Mutating a minibinder against a NadR/Ttd14 AAA domain-containing protein

The starting design was a 73-residue minibinder modelled against the NadR/Ttd14 AAA domain-containing protein of Effrenium voratum.

Target sequence: MLSHVHDILKQRSIQVEVVEELARGLITEMGLKQEDFTHFTPPVVQFQMTLLKRYLEKHKAVASTCCPMLSDRSTFDQLAYLDWQAAKGQVPRTVVEEAWSLLDLQELKELYEKTSFLLLMPDPTLCKNDGTRMQSSPQDLEALFQAFRRVLQRAGVSYRECSARKEEPSKVAQLFI

Starting design: SLKDFEDQKPENITLNRAGDNDEQADYVMLLATAAIFLRLGLTAEDFKEVMKDYEDDPDAQEILQEFIELKNQ

The binder threaded its strand, residues 12 to 16, between two target strands, making backbone hydrogen bonds to Met69, Ser71 and Arg73 on one side and Lys114, Ser116, Leu118 and Leu120 on the other. The following loop met charged target residues, including Arg73. The binder's second helix lay across a largely hydrophobic surface including target Leu70 and Phe176, and its third helix met the target's N-terminal helix. All structures and binding effects here were computed and would need testing at the bench. Each trial was compared with the template, the best design up to that point.

Trial 1 put alanine in place of Pro10 and arginine in place of Ile13, and predicted affinity was far lower. Pro10 had rested on target Ser116, and Ile13 against target Leu70, Leu118 and Phe176. The variant could not be placed reliably. Burying a charge among those hydrophobic residues was a plausible cause, though the mutations were not separated.

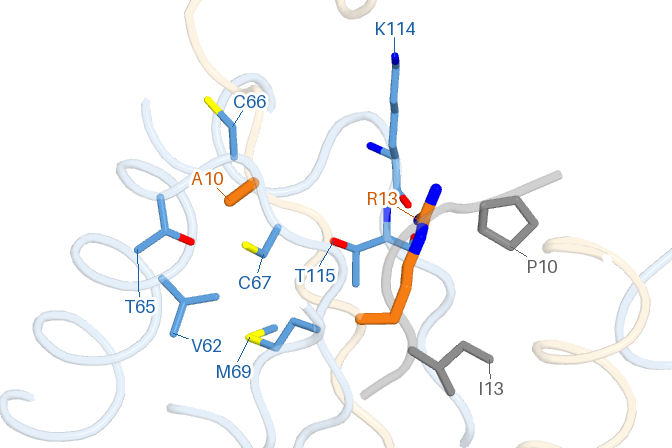
Arginine in place of Ile13 and alanine in place of Pro10, laid onto the earlier pose near target Met69, Lys114 and Thr115, with old side chains gray, new ones orange and target residues blue. Here and below, any dashes link polar atoms that lie close in one sampled model; the discussion ignores those that don't recur across predictions.

Trial 2, isoleucine in place of Leu15, scored about level with the template. Both residues touched target Leu118 and made backbone bonds to Ser71 and Arg73, so the position appeared to accept either aliphatic shape.

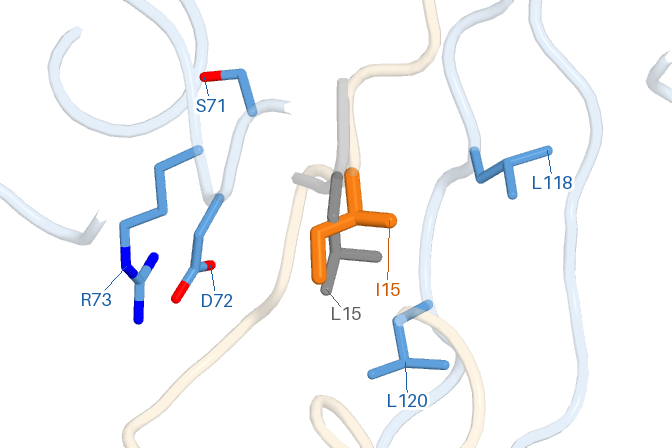
Isoleucine in place of Leu15, near target Ser71, Arg73 and Leu118.

Trial 3 combined methionine in place of Asp20 with valine in place of Ile63, and predicted affinity was essentially unchanged. The salt bridge from Asp20 to target Arg73 disappeared, and the binder took a different pose, with Met20 against target Pro68. Position 63 had no consistent target contact either way. The altered pose made the salt bridge's worth hard to judge.

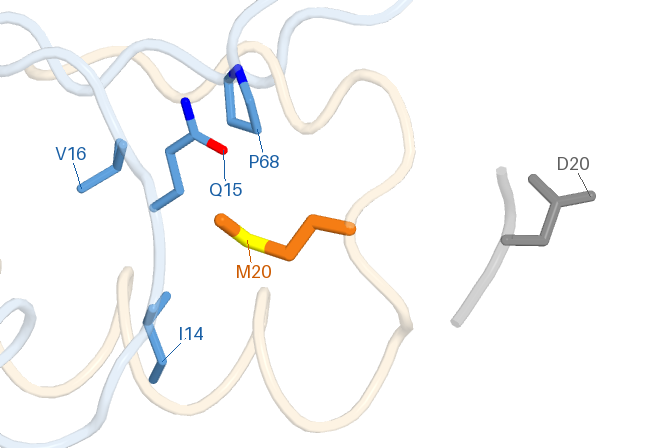
Methionine in place of Asp20, with the old binder laid onto the new pose, near target Val16 and Pro68.

In trial 4, phenylalanine in place of Leu15 was predicted to impair binding. The ring kept the backbone bonds and reached target Leu70 and Leu120 as well as Leu118. However, binder Asn16 stopped packing against target Asp77, and binder Phe37 left target Leu9. The extra bulk may have nudged neighboring parts out of position.

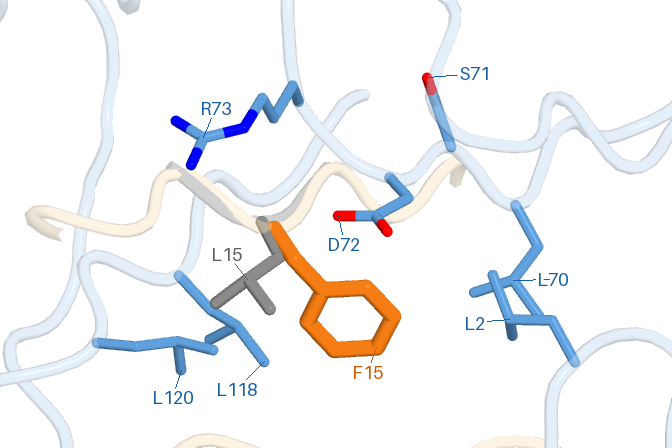
Phenylalanine in place of Leu15, among target Leu70, Leu118 and Leu120.

Trial 5 introduced tyrosine in place of Leu40 and serine in place of Glu66, with little effect on predicted binding. Tyr40 settled against target Ile14 and Val16, which leucine had only grazed, and position 66 moved from target Ser170 to Pro169. These contacts seemed peripheral.

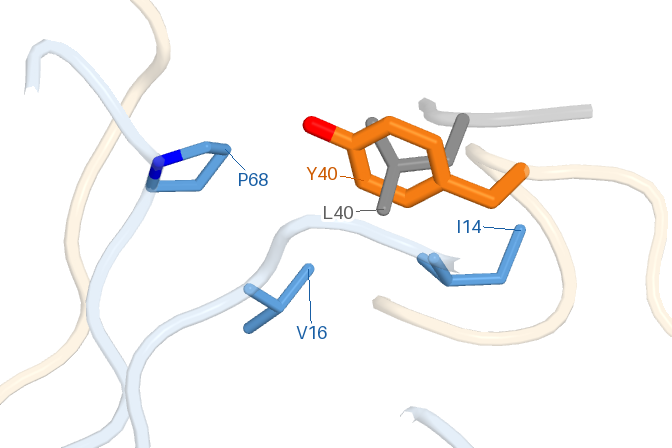
Tyrosine in place of Leu40, beside target Ile14, Val16 and Pro68.

With alanine in place of Glu23 and glutamate in place of Asp59, trial 6 scored much like the template. Position 23 stayed clear of the target. The longer Glu59 reached target Lys166, but an exposed contact with a flexible lysine probably offered little.

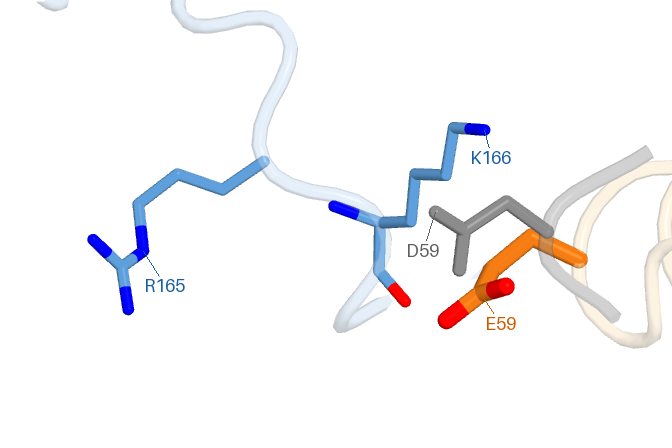
Glutamate in place of Asp59, near target Arg165 and Lys166.

Trial 7, tyrosine in place of Leu15 with glutamate in place of Asp46, was predicted to diminish binding sharply. Leu15 had touched target Leu118, and Asp46 had formed a salt bridge with target Arg12. No dependable binding arrangement emerged. Glutamate preserved the charge, so the phenylalanine result made tyrosine's bulk and hydroxyl the likelier, though unproven, cause.

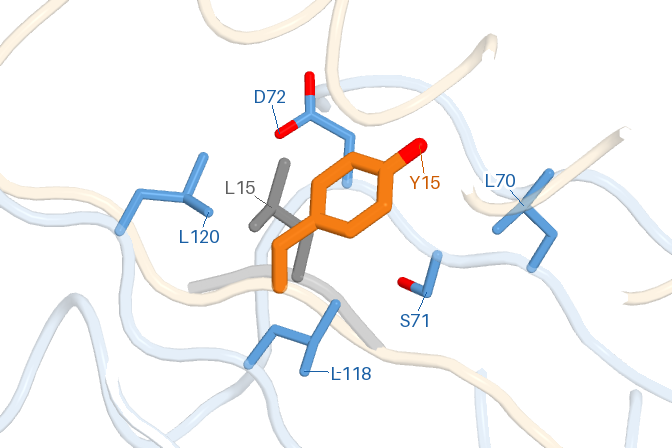
Tyrosine in place of Leu15, near target Leu70, Leu118 and Leu120.

Trial 8 put valine in place of Asn12 and scored below the template. The asparagine had hydrogen-bonded to target Thr115 and the backbone of Met69, which valine's side chain cannot do. The pose changed, bringing Val12 to target Asp77 and Phe148, where binder Asn16 had been. Asn12 therefore seemed to help hold the strand in register.

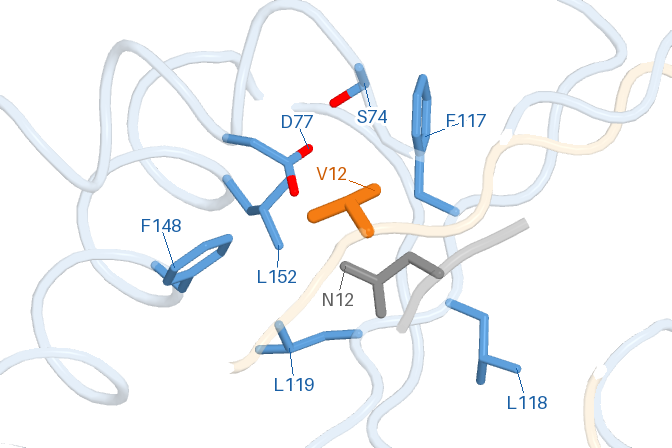
Valine in place of Asn12, with the old binder laid onto the new pose, near target Asp77, Phe117 and Phe148.

For trial 9, lysine in place of Leu40, predicted affinity hardly moved. Like tyrosine, lysine lay against target Ile14 and Val16. Tolerance of such different side chains suggested a partly exposed position.

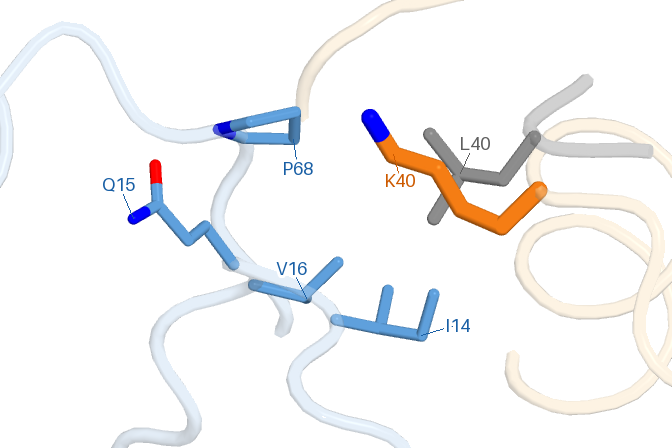
Lysine in place of Leu40, beside target Ile14, Val16 and Pro68.

Serine in place of Ile13, in trial 10, scored far below the template. The small polar residue could not replace isoleucine's packing against target Leu70, Leu118 and Phe176, and the binder's placement became uncertain. This single mutation pointed to a need for hydrophobic bulk at position 13.

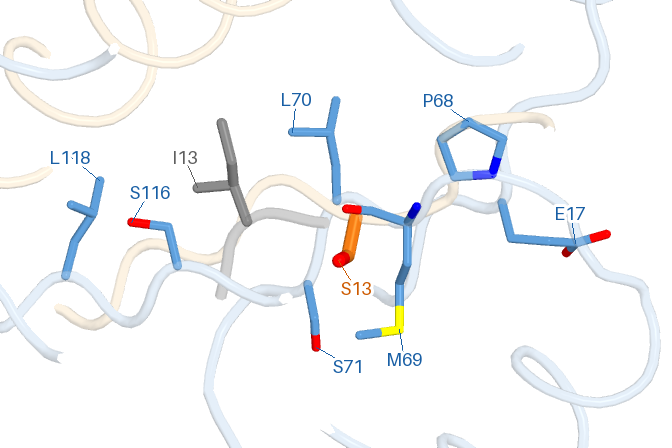
Serine in place of Ile13, laid onto the earlier pose near target Leu70, Ser116 and Leu118.

Trial 11 paired asparagine in place of Arg17 with alanine in place of Glu62, and was predicted to leave binding about the same. Salt bridges to target Glu21 and Asp72 were lost, but so was the close approach to positively charged target Arg73, and binder Ala18 gained a backbone bond to target Leu120. These effects may have cancelled. Position 62 only brushed target Pro169 in either form.

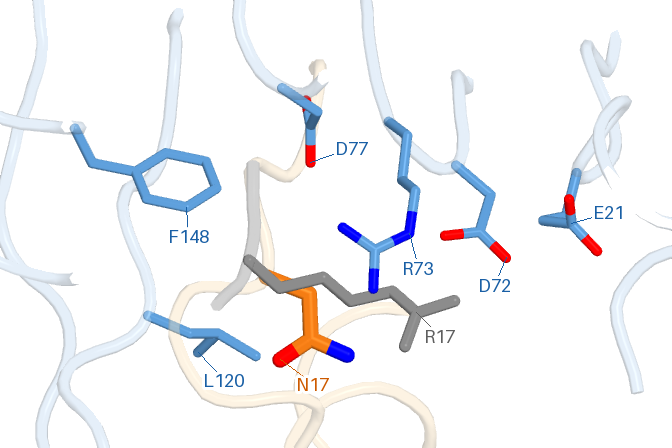
Asparagine in place of Arg17, near target Glu21, Asp72 and Arg73.

In trial 12, isoleucine in place of Leu42 scored on a par with the template. This conservative loop mutation simply kept the contact with target Ile14. The starting design remained the template.

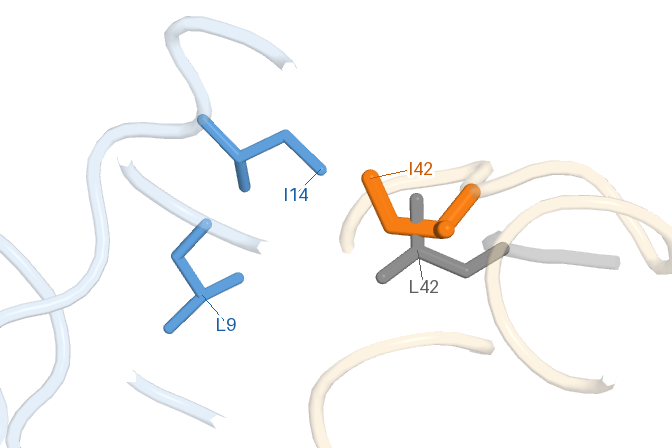
Isoleucine in place of Leu42, beside target Leu9 and Ile14.

Trial 13 put isoleucine in place of Thr14 and aspartate in place of Asn16, and was predicted to boost binding. Threonine had touched target Ser71, Ser74 and Phe117. Isoleucine lost Ser74 but added target His59, Met69, Tyr112 and Thr115, apparently filling the space better while keeping the branched shape that suits strands. Asp16 kept a hydrogen bond to target Ser74 and added one to its backbone, although it lost the bond to Asp77 and now sat near that like charge. Neither mutation could be credited alone, and both entered the template.

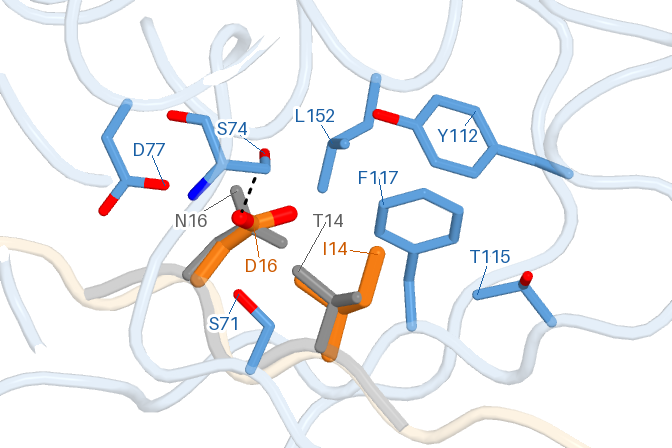
Isoleucine in place of Thr14 and aspartate in place of Asn16, near target Ser74, Asp77, Tyr112 and Phe117.

Trial 14 introduced phenylalanine in place of Ile13 and valine in place of Leu15, and predicted affinity was higher. Position 13 kept target Leu118 and exchanged Leu70 and Phe176 for Ser116 and Leu175. Val15 retained leucine's contacts, while binder Val28 gained target Leu118. A larger residue at 13 and a smaller one at 15 may have fitted together better on the same face of the strand. Both were carried forward.

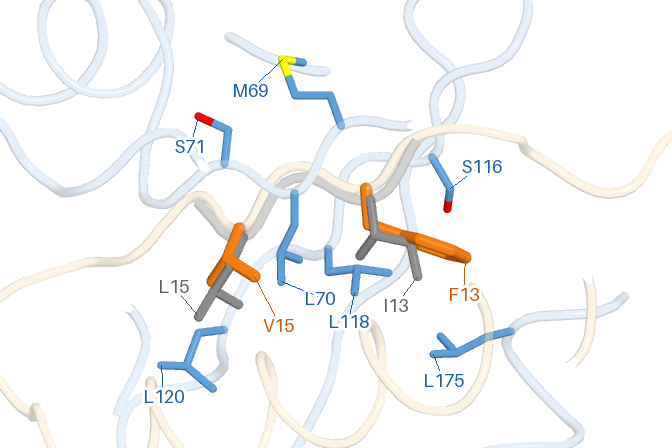
Phenylalanine in place of Ile13 and valine in place of Leu15, near target Ser116, Leu118 and Leu175.

Trial 15, isoleucine in place of Phe13, was predicted to diminish binding. Position 13 regained target Leu70 but left Ser116 and Leu175, and binder Val28 lost target Leu118. Because Val15 stayed, this isolated a benefit of the ring in that background, plausibly from filling more space.

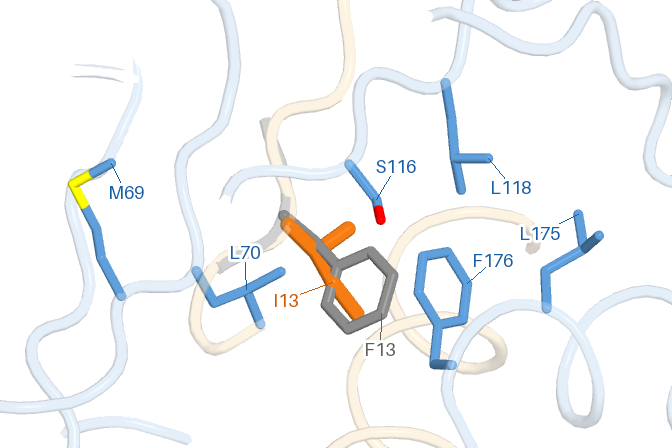
Isoleucine in place of Phe13, near target Leu70, Leu118 and Leu175.

Trial 16 combined isoleucine in place of Phe13 with glutamate in place of Ile36, and scored far below the template. Ile13 touched target Leu70 and Phe176 but lost the ring's packing partners. Glu36 gave up target Val16 and remained against Leu70. The drop exceeded that for isoleucine alone, suggesting a further cost for placing a carboxylate on this hydrophobic surface.

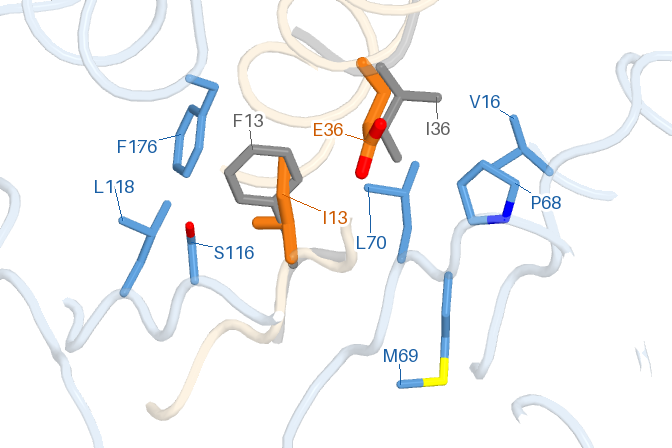
Isoleucine in place of Phe13 and glutamate in place of Ile36, near target Val16, Leu70 and Phe176.

In trial 17, isoleucine in place of Thr33 was predicted to improve binding. In the template, threonine had only skimmed target Val5 and Leu70. Isoleucine packed against Leu70, and nearby binder Ile36 and Phe37 gained target Pro68 and Ile14, respectively, although a few contacts earlier in the helix were lost. The larger, nonpolar side chain probably seated the helix better, and it was kept.

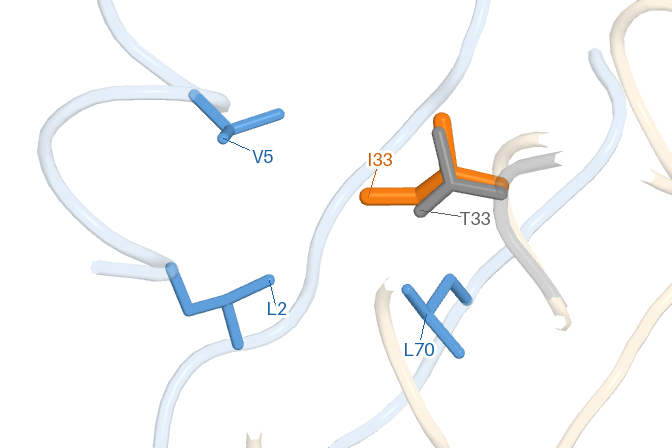
Isoleucine in place of Thr33, near target Leu2, Val5 and Leu70.

That variant was the best design overall, carrying Phe13, Ile14, Val15, Asp16 and Ile33. Its predicted affinity was far higher than the starting design's, and its interface was modelled with confidence.

Final design: SLKDFEDQKPENFIVDRAGDNDEQADYVMLLAIAAIFLRLGLTAEDFKEVMKDYEDDPDAQEILQEFIELKNQ

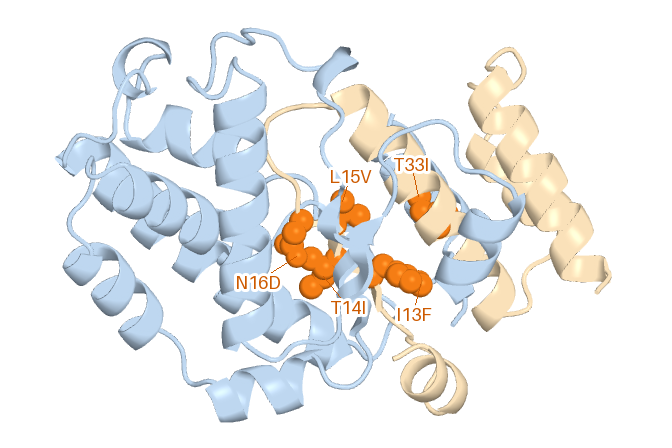
The whole final complex, with the target pale blue, the binder pale orange and side chains that differ from the start as orange spheres.

The predictions favored a binder whose strand paired with the target's strands on both sides. Along that strand, they favored hydrogen-bonding asparagine at 12, a large hydrophobe at 13 (phenylalanine over isoleucine when 15 was valine), and a modest aliphatic residue at 15. Isoleucine at 14, facing target Tyr112 and Phe117, and aspartate at 16, bonded to target Ser74, were supported only as a pair. On the second helix, nonpolar residues at 33 and 36 suited the surface around target Leu70, while binder positions 17, 40 and 42 appeared more forgiving. The predictions argued against valine at 12, small polar or probably charged residues at 13, aromatic rings at 15, and an acidic residue at 36.